# Side-chain replacements in a nanobody against a secretion system sorting domain protein

The target was a secretion system C-terminal sorting domain-containing protein from the Bacteroidota/Chlorobiota group.

Target sequence: MNFSLPEDGKVKVIIYDILGREVKRLINSEFRSAGRYTVEFNGAGLPSGVYFYKLVAGKFFQTKRMVLIK

Starting nanobody, numbered sequentially along the chain: QVQLQESGGGLVQAGGSLRLSCAASERISSFVFVGWFRQAPGREREFLAQIIISDGSTYYAESVKDRTTISRDNAKNTVYLEMNNLNADDTGIYFCAAVFRGESDDDGLYDYWGQGTQVTVSS

Structure prediction before any mutation:
């Protein structure tokens, strides 16, 4: 997963299942400089299905749907 | 603050159909997606269907996909759930939930949940 930060700040990247339950925190309120980033989503131990990531960085928000196929 | 209001529940005969509405207090174009869920007494909440607002693409739980339709009407700010061939196992409280496109105060995925509407299936 790739994202761009327009400004320096603390970042959260959280993975949810279809019911909205948190399954992983890839980044948990860690400071990042403005720039372009890649965060690996490792689906090991998760069943096949639909997942979502939610990015929160200051006023910047992004939620996207992902499909995990095994 | 966005409000979601479900309606269309009530008593339904087995073999019948339900048609639920989820009305939003803001334009639904403000959401990334909207989903429908249900919960029977003593059971965990169950996902039924989801629609992506921008392109209308849909996703259904396998257990109900052959008899369920989710749709939207942007002009009415409403998302609909239709389910046919109802049986007693479909009895429960039906909820809609939405993911907001903008700023969110919570860590959770779904930013807004409706209050729920009761559906009861009798034989």
């Amino acid at each position: 997963m790739n994202f761009s930060l327009p400004e320096d700040g603390k970042v959260k990247v959280i993975i949810y299942d279809i019911l909205g339950r948190e399954v992983k925190r890839l980044i948990n309120s860690e400071f990042r400089s403005a720039g372009r980033y890649t965060v690996e989503f490792n689906g090991a131990g998760l069943p096949s299905g639909v997942y979502f990531y939610k990015l929160v960085a200051g006023k910047f928000f992004q939620t996207k749907r992902m499909v995990l196929i095994k | 603050q966005v409000q979601l209001q479900e309606s269309g529940g009530g008593l339904v005969q087995a073999g019948g159909s339900l048609r639920l509405s989820c009305a939003a207090s803001e334009r639904i174009s403000s959401f990334v997606f909207v989903g429908w869920f249900r919960q029977a007494p003593g059971r965990e909440r169950e996902f039924l269907a989801q629609i992506i607002i921008s392109d209308g693409s849909t996703y259904y739980a396998e257990s109900v996909k052959d008899r369920t339709t989710i749709s939207r009407d942007n002009a009415k700010n409403t998302v609909y759930l239709e389910m046919n061939n109802l049986n007693a196992d479909d009895t429960g409280i039906y909820f809609c939930a939405a993911v907001f496109r903008g700023e969110s105060d919570d860590d959770g995925l779904y930013d807004y949940w409706g209050q729920g509407t009761q559906v009861t299936v009798s034989s």

All structures and binding effects described here were predicted by computation, and none was measured in a laboratory.

1. Replacing Val99 with Ile, Gly102 with Phe and Asp106 with Leu, all in the binder's CDR3, left predicted affinity about the same. Ile99 kept valine's contact with target Thr63, and Phe102, like glycine, only grazed target Phe61. Leu106 reached target Val56, but binder Asp107 lost its contact with target Ile14, so gain and loss may have cancelled. The starting design was retained.

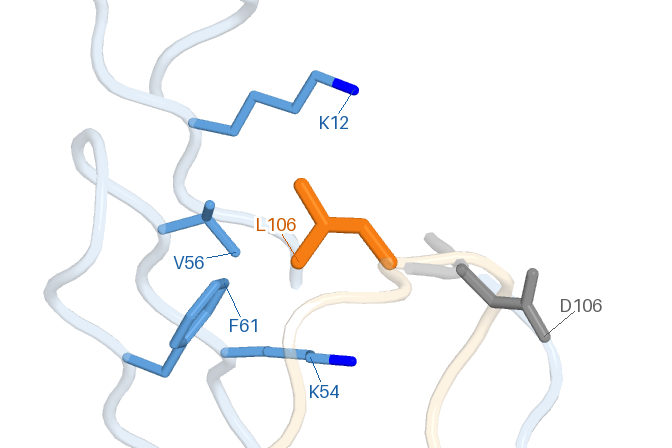
Asp106 to Leu is shown near target Lys12, Lys54, Val56 and Phe61, with the old side chain gray, the new one orange and target residues blue. Each close-up shows one of several predicted models, with close polar atoms joined by dashes; some don't hold up in repeat predictions, and the text doesn't count them.

2. The CDR3 replacements Glu103 to Tyr, Gly108 to Phe and Leu109 to Phe were together predicted to be harmless, but were not kept. Tyr103 lay against target Lys59 and Phe61, and Phe108 preserved a backbone hydrogen bond to target Lys54. Phe109 retained leucine's contacts with target Tyr16, Gly20 and Phe52 and added Thr63, while binder Phe33 reached target Arg65. Possibly offsetting these gains, binder Val99 left target Thr63 and binder Asp111 lost its salt bridge to target Lys54.

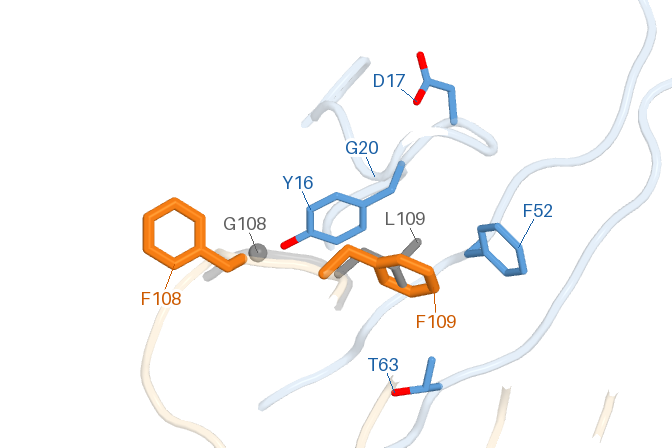
Leu109 to Phe and Gly108 to Phe are shown with target Tyr16, Asp17, Gly20, Phe52 and Thr63.

3. With Leu109 to Phe and Tyr110 to Lys in CDR3, the modelled interface deteriorated. The candidate could not be placed reliably on the target. Tyr110 had rested on target Gly20 and hydrogen-bonded to the backbone of target Ile18. Since Phe109 had been tolerated in candidate 2, the loss of tyrosine was the likelier cause.

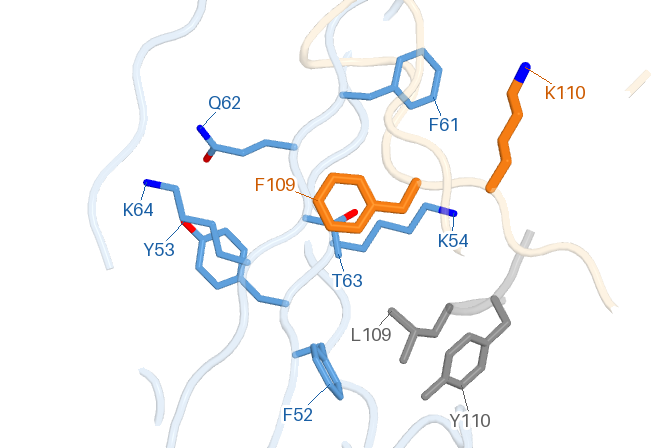
Leu109 to Phe and Tyr110 to Lys are overlaid on the earlier design's pose, near target Phe52, Lys54, Phe61 and Thr63.

4. A candidate combining Ser104 to Trp and Tyr110 to Leu in CDR3 was predicted to bind more weakly. Its position on the target was uncertain. Serine had hydrogen-bonded to target Lys54, and leucine had no hydroxyl to reproduce tyrosine's bond, so either replacement could have been responsible.

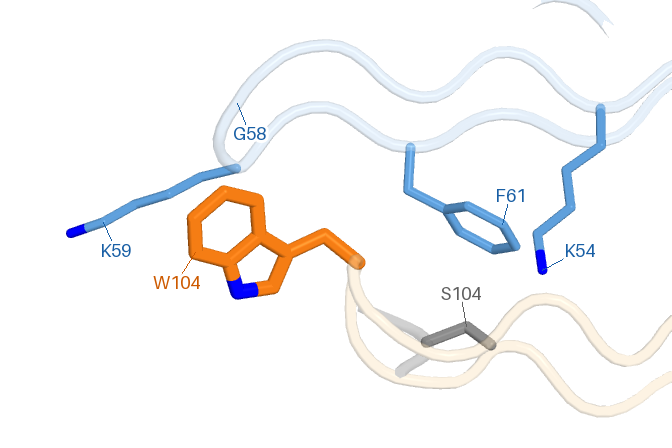
Ser104 to Trp is shown with target Lys54, Gly58, Lys59 and Phe61.

5. Predicted affinity fell with the CDR3 pair Tyr110 to Gln and Asp111 to Tyr. No dependable binding arrangement emerged. The pair removed both the ring beside target Gly20 and the charge paired with target Lys54, and their effects could not be separated.

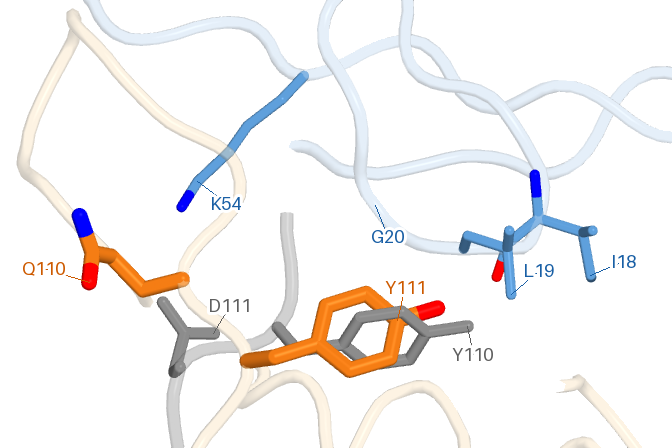
Asp111 to Tyr and Tyr110 to Gln are overlaid on the earlier design's pose, beside target Ile18, Leu19, Gly20 and Lys54.

6. Changing Tyr59 to Trp in CDR2 and Tyr110 to Thr in CDR3 was predicted to be harmful. Tyr59 had lain against target Val50, but the new contacts could not be established. Threonine retained a hydroxyl, though probably on too short a side chain to reach the backbone of target Ile18.

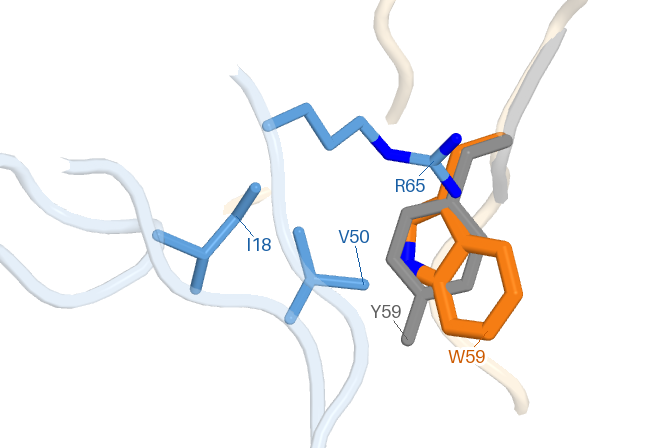
Tyr59 to Trp is overlaid on the earlier design's pose, near target Ile18, Val50 and Arg65.

7. Ser104 to Met with Leu109 to Lys, both in CDR3, lowered predicted affinity. The complex could not be modelled with confidence. Methionine gave up serine's hydrogen bond to target Lys54, and lysine put a charge where leucine had nestled among target Tyr16, Gly20 and Phe52. The starting design remained the best design so far.

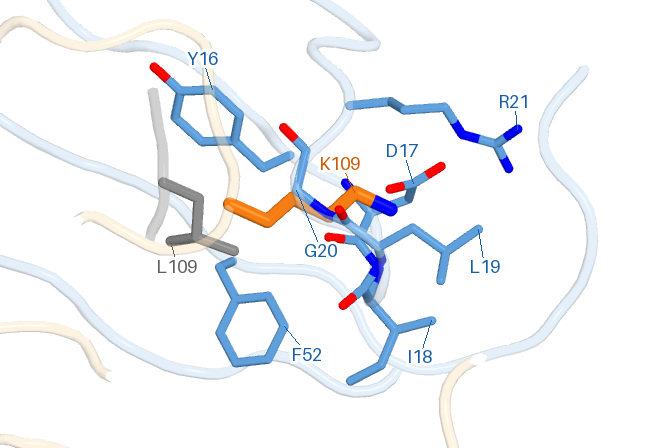
Leu109 to Lys is overlaid on the earlier design's pose, among target residues including Tyr16, Gly20 and Phe52.

8. The CDR3 replacements Asp107 to Glu and Gly108 to Val improved the modelled interface, giving a new best design so far. Glu107 kept aspartate's salt bridges to target Lys12 and Arg25, its contact with Ile14 and its backbone bond to Tyr16. Val108 kept the backbone bond to target Lys54 and added one to Tyr16. Nearby, binder Asp105 gained a backbone bond to target Lys54, and binder Asp106 paired with target Lys12 and touched Val56. A longer acid and a less flexible backbone may together have seated the loop better against the target's strands.

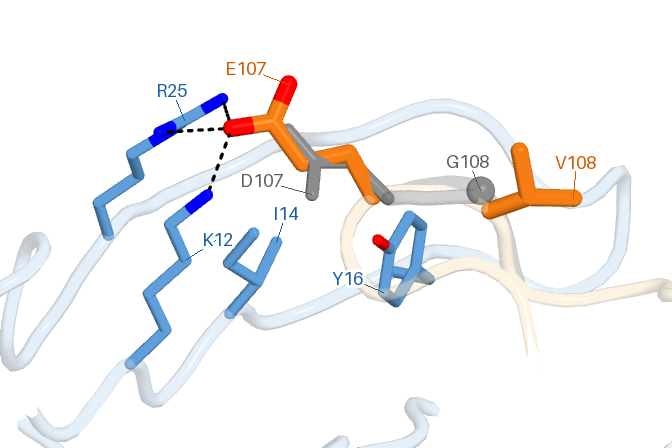
Asp107 to Glu and Gly108 to Val are shown with target Lys12, Ile14, Tyr16 and Arg25.

9. Gln50 to Trp in CDR2 was predicted to be harmful and was dropped. Tryptophan exchanged glutamine's contact with target Phe52 for contacts with Ile18 and Arg65. Binder Glu107 and Val108 lost their backbone bonds to target Tyr16, and Glu107 came near the like charge of target Glu22. The bulky ring may have shifted the binder enough to disturb CDR3.

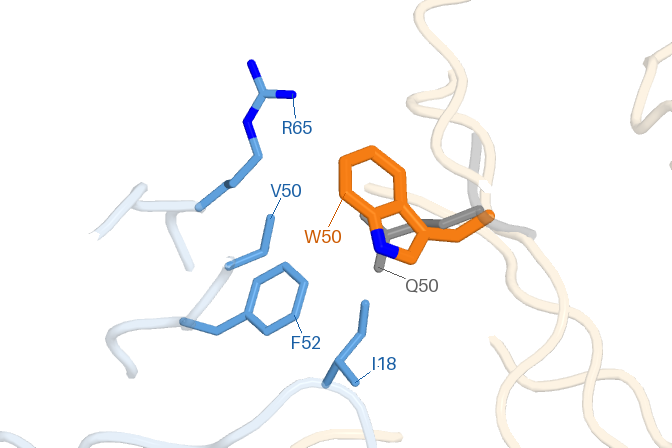
Gln50 to Trp is shown with target Ile18, Val50, Phe52 and Arg65.

10. Predicted affinity fell sharply with Val32 to Ile in CDR1 plus Asp106 to Ser and Leu109 to Asp in CDR3. No reliable placement was found. Val32 had only brushed target Thr63, and serine could not keep Asp106's salt bridge to target Lys12. The strongest suspect was Asp109, because burying a charge beside target Tyr16 and Phe52 would be costly.

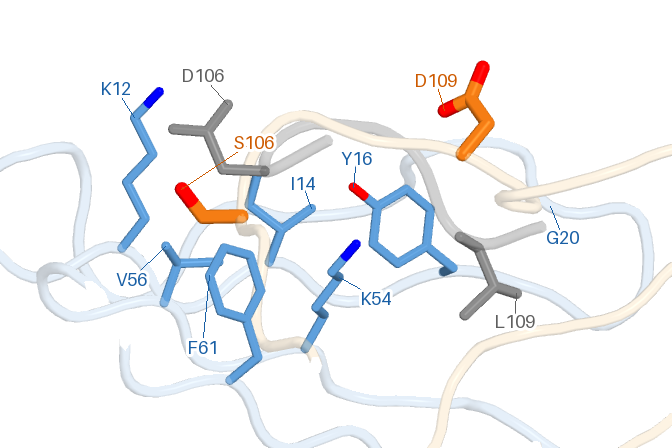
Leu109 to Asp and Asp106 to Ser are overlaid on the earlier design's pose, near target Lys12, Tyr16, Gly20 and Val56.

11. With only Asp111 to Glu in CDR3, the candidate was predicted to bind more weakly. The salt bridge to target Lys54 survived, but binder Glu103 lost contact with target Phe61 and binder Val108 lost its backbone bond to target Tyr16. Accommodating the longer acid may have displaced the loop.

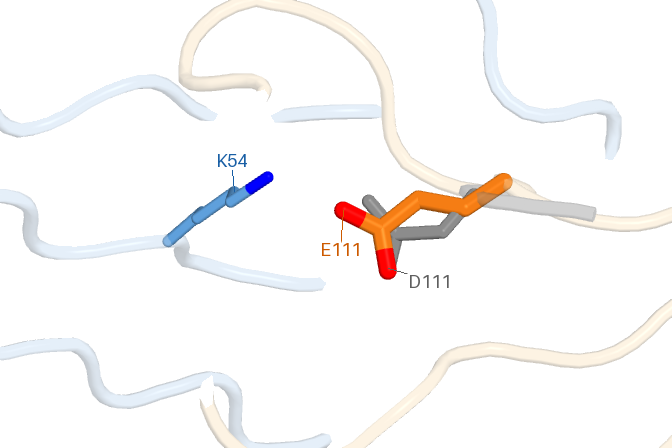
Asp111 to Glu is shown with target Lys54.

12. The modelled interface deteriorated greatly with Leu109 to Asp and Asp111 to Gly in CDR3. The binder's position was unresolved. Glycine removed the charge facing target Lys54, but Asp109 was shared with candidate 10, again suggesting that the patch around target Phe52 disfavored an acid.

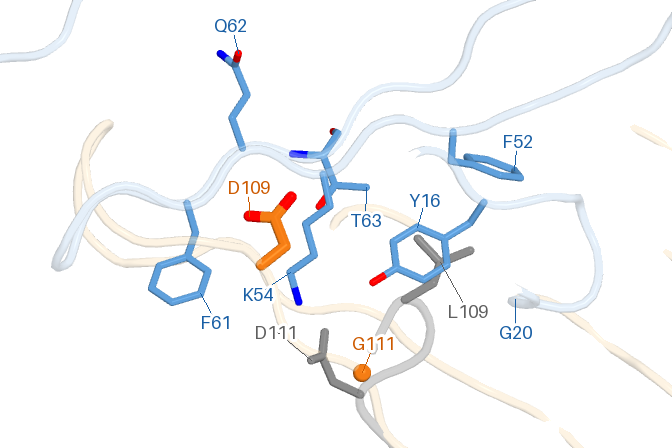
Leu109 to Asp and Asp111 to Gly are overlaid on the earlier design's pose, near target Tyr16, Gly20, Phe52 and Lys54.

13. Tyr110 to Val in CDR3 was, on its own, predicted to be very harmful. No trustworthy complex was obtained. In the best design so far, the tyrosine covered target Leu19 and Gly20 and bonded to the Ile18 backbone. This isolated replacement suggested that the target's loop needed the ring, the hydroxyl or both.

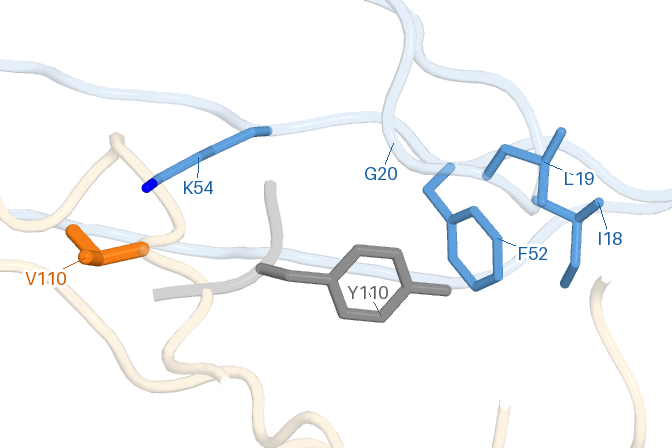
Tyr110 to Val is overlaid on the earlier design's pose, beside target Ile18, Leu19, Gly20, Phe52 and Lys54.

14. A candidate with Val32 to Leu in CDR1 and Tyr110 to Asp in CDR3 was predicted to bind far more weakly. Its contacts were uncertain. Val32 had been marginal at target Thr63, so the likelier cause was a short, charged group replacing the ring against target Leu19 and Gly20.

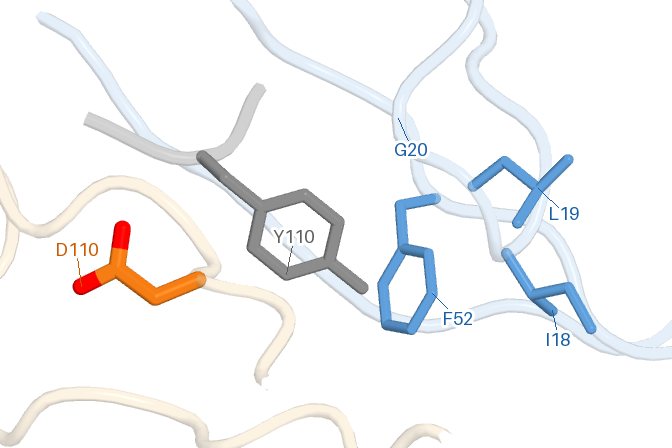
Tyr110 to Asp is shown with target Ile18, Leu19, Gly20 and Phe52.

15. Gly102 to Ser and Leu109 to Ile in CDR3 caused a large fall in predicted affinity. The binder had no well-defined placement, so contacts could not explain the result. Isoleucine branches closer to the backbone than leucine and may have fitted poorly between target Tyr16 and Phe52, although an effect of Ser102 was not excluded.

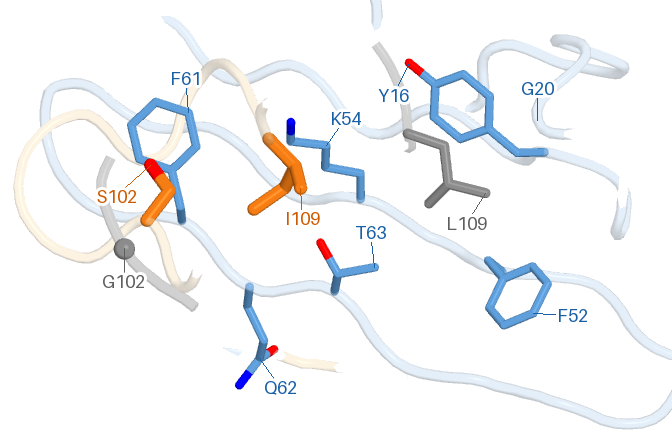
Leu109 to Ile and Gly102 to Ser are overlaid on the earlier design's pose, near target Tyr16, Gly20, Phe52 and Phe61.

16. Asp106 to Ala in CDR3 was predicted to be helpful and was carried forward. Alanine gave up the salt bridge to target Lys12 but still touched Lys12 and Val56, and gained a backbone bond to target Tyr16. Binder Leu109 gained a backbone bond to target Lys54, and framework Arg45 bonded to the backbone of target Leu19. A small, uncharged residue perhaps let the loop settle closer, outweighing binder Tyr110's lost contact with target Leu19 and binder Glu107's approach to target Glu22.

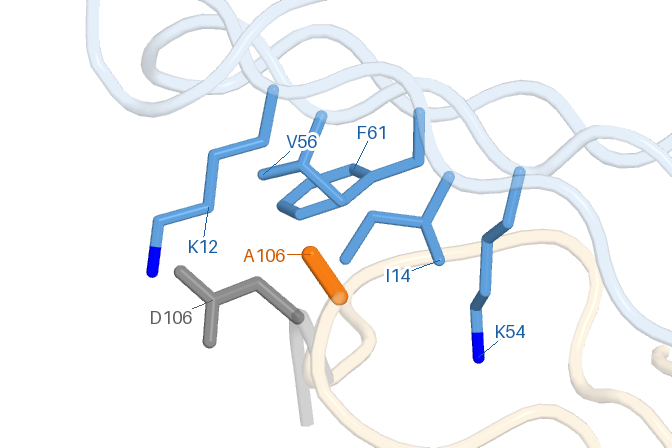
Asp106 to Ala is shown with target Lys12, Ile14, Lys54, Val56 and Phe61.

17. With Asp105 to Ser and Tyr110 to Ile in CDR3, the modelled interface deteriorated severely. Ser105 preserved the backbone bond to target Lys54, whereas Ile110 made no lasting contact, which pointed to the missing tyrosine. Binder Gln50 also left target Phe52, and binder Glu107 lost its backbone bond to target Tyr16. A new contact between binder Ile52 and target Arg65 evidently did not compensate.

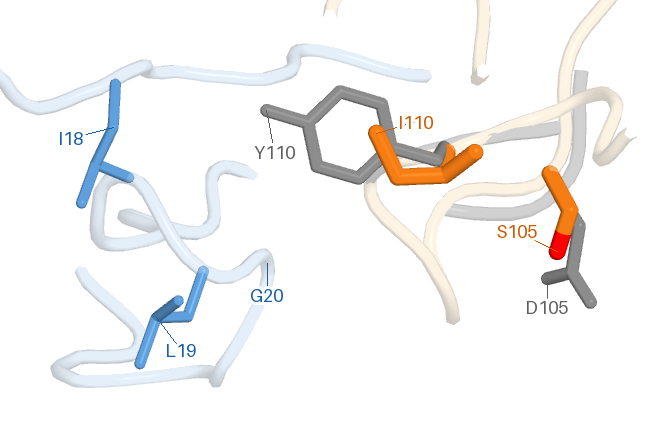
Asp105 to Ser and Tyr110 to Ile are shown with target Ile18, Leu19 and Gly20.

18. A candidate carrying Gln50 to Leu and Ser57 to Trp in CDR2 was predicted to bind more tightly and became the best design so far. Unlike the earlier tryptophan at that position, Leu50 reached target Ile18 while keeping Phe52, a fitting match for these nonpolar residues. Trp57 lay against target Arg65, where serine had made no persistent contact. Binder Asp55 gained a salt bridge to that arginine, while binder Arg45 lost its bond to target Leu19. Neither replacement could be credited alone.

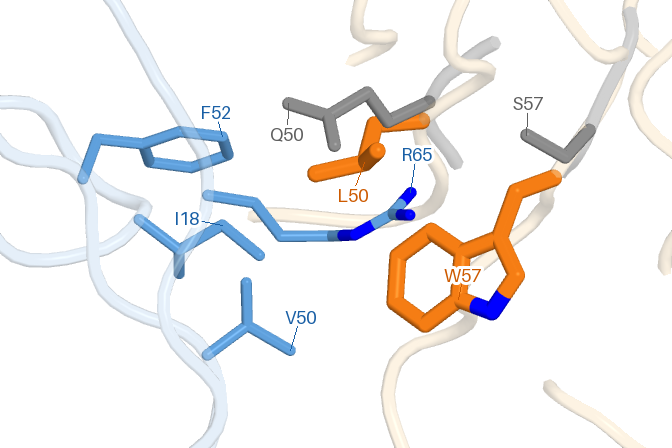
Gln50 to Leu and Ser57 to Trp are shown with target Ile18, Val50, Phe52 and Arg65.

19. Predicted affinity rose with Phe33 to Leu in CDR1 plus Ala106 to Pro and Asp111 to Ser in CDR3, and these replacements were kept. Leu33 still met target Phe52. Pro106 retained target Val56 but lost the Lys12 contact and the Tyr16 backbone bond. Ser111 gave up the salt bridge to target Lys54, and binder Leu109 lost its backbone bond there. However, binder Tyr110 regained target Leu19, and binder Glu107 touched target Ile14 and moved away from Glu22. Proline may have stiffened the loop usefully, but the contacts did not clearly explain the gain.

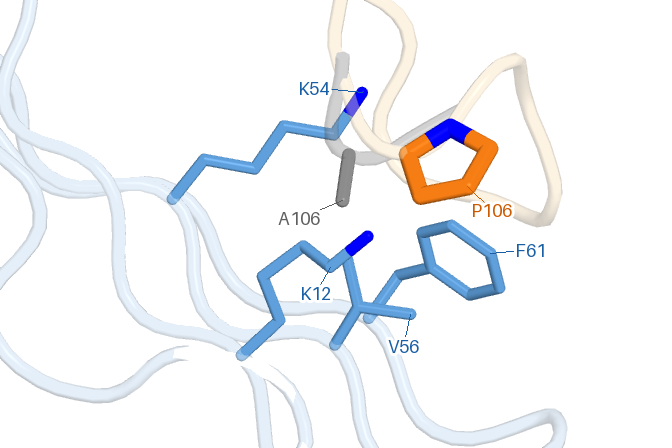
Ala106 to Pro is shown with target Lys12, Lys54, Val56 and Phe61.

Candidate 19 was the best design overall, with a confidently modelled interface, and was predicted to bind far more tightly than the starting nanobody. It carried Leu33, Leu50, Trp57, Pro106, Glu107, Val108 and Ser111.

Final sequence: QVQLQESGGGLVQAGGSLRLSCAASERISSFVLVGWFRQAPGREREFLALIIISDGWTYYAESVKDRTTISRDNAKNTVYLEMNNLNADDTGIYFCAAVFRGESDPEVLYSYWGQGTQVTVSS

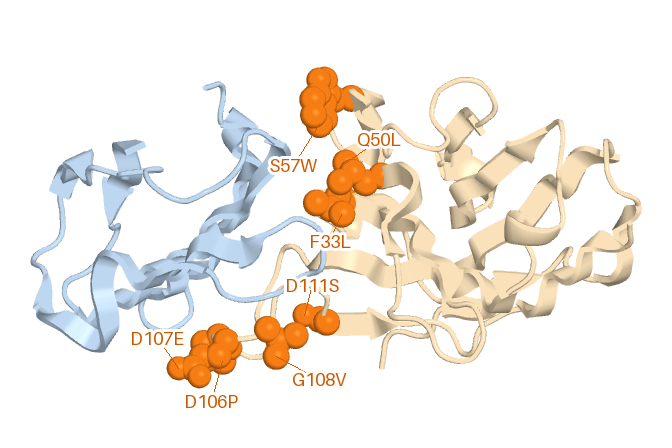
The whole final complex is shown with the target pale blue, the binder pale orange and side chains that differ from the start as orange spheres.

The predictions favored a binder anchored by CDR3, with tyrosine at position 110 against the target's Ile18 to Gly20 loop and leucine at 109 among target Tyr16, Gly20 and Phe52. They favored an acid at binder position 107 between target Lys12 and Arg25, with Glu107 and Val108 as the preferred pair and backbone bonds to target Tyr16 and Lys54. Binder position 106 did best with compact, nonpolar alanine or proline beside target Val56.

Outside CDR3, the favored design set Leu33 and Leu50 against target Phe52, and Trp57 and Asp55 against target Arg65. Its framework Phe37 and Phe47 covered target Leu19 and Ile18, and its Glu44 paired with target Arg21.

The predictions argued against nonaromatic replacements of binder Tyr110, tryptophan at 50, glutamate at 111 and, less conclusively, a charge or isoleucine at 109. Salt bridges from binder positions 106 and 111 appeared dispensable, and added bulk seemed worthwhile only where it left CDR3 seated on the target's strands.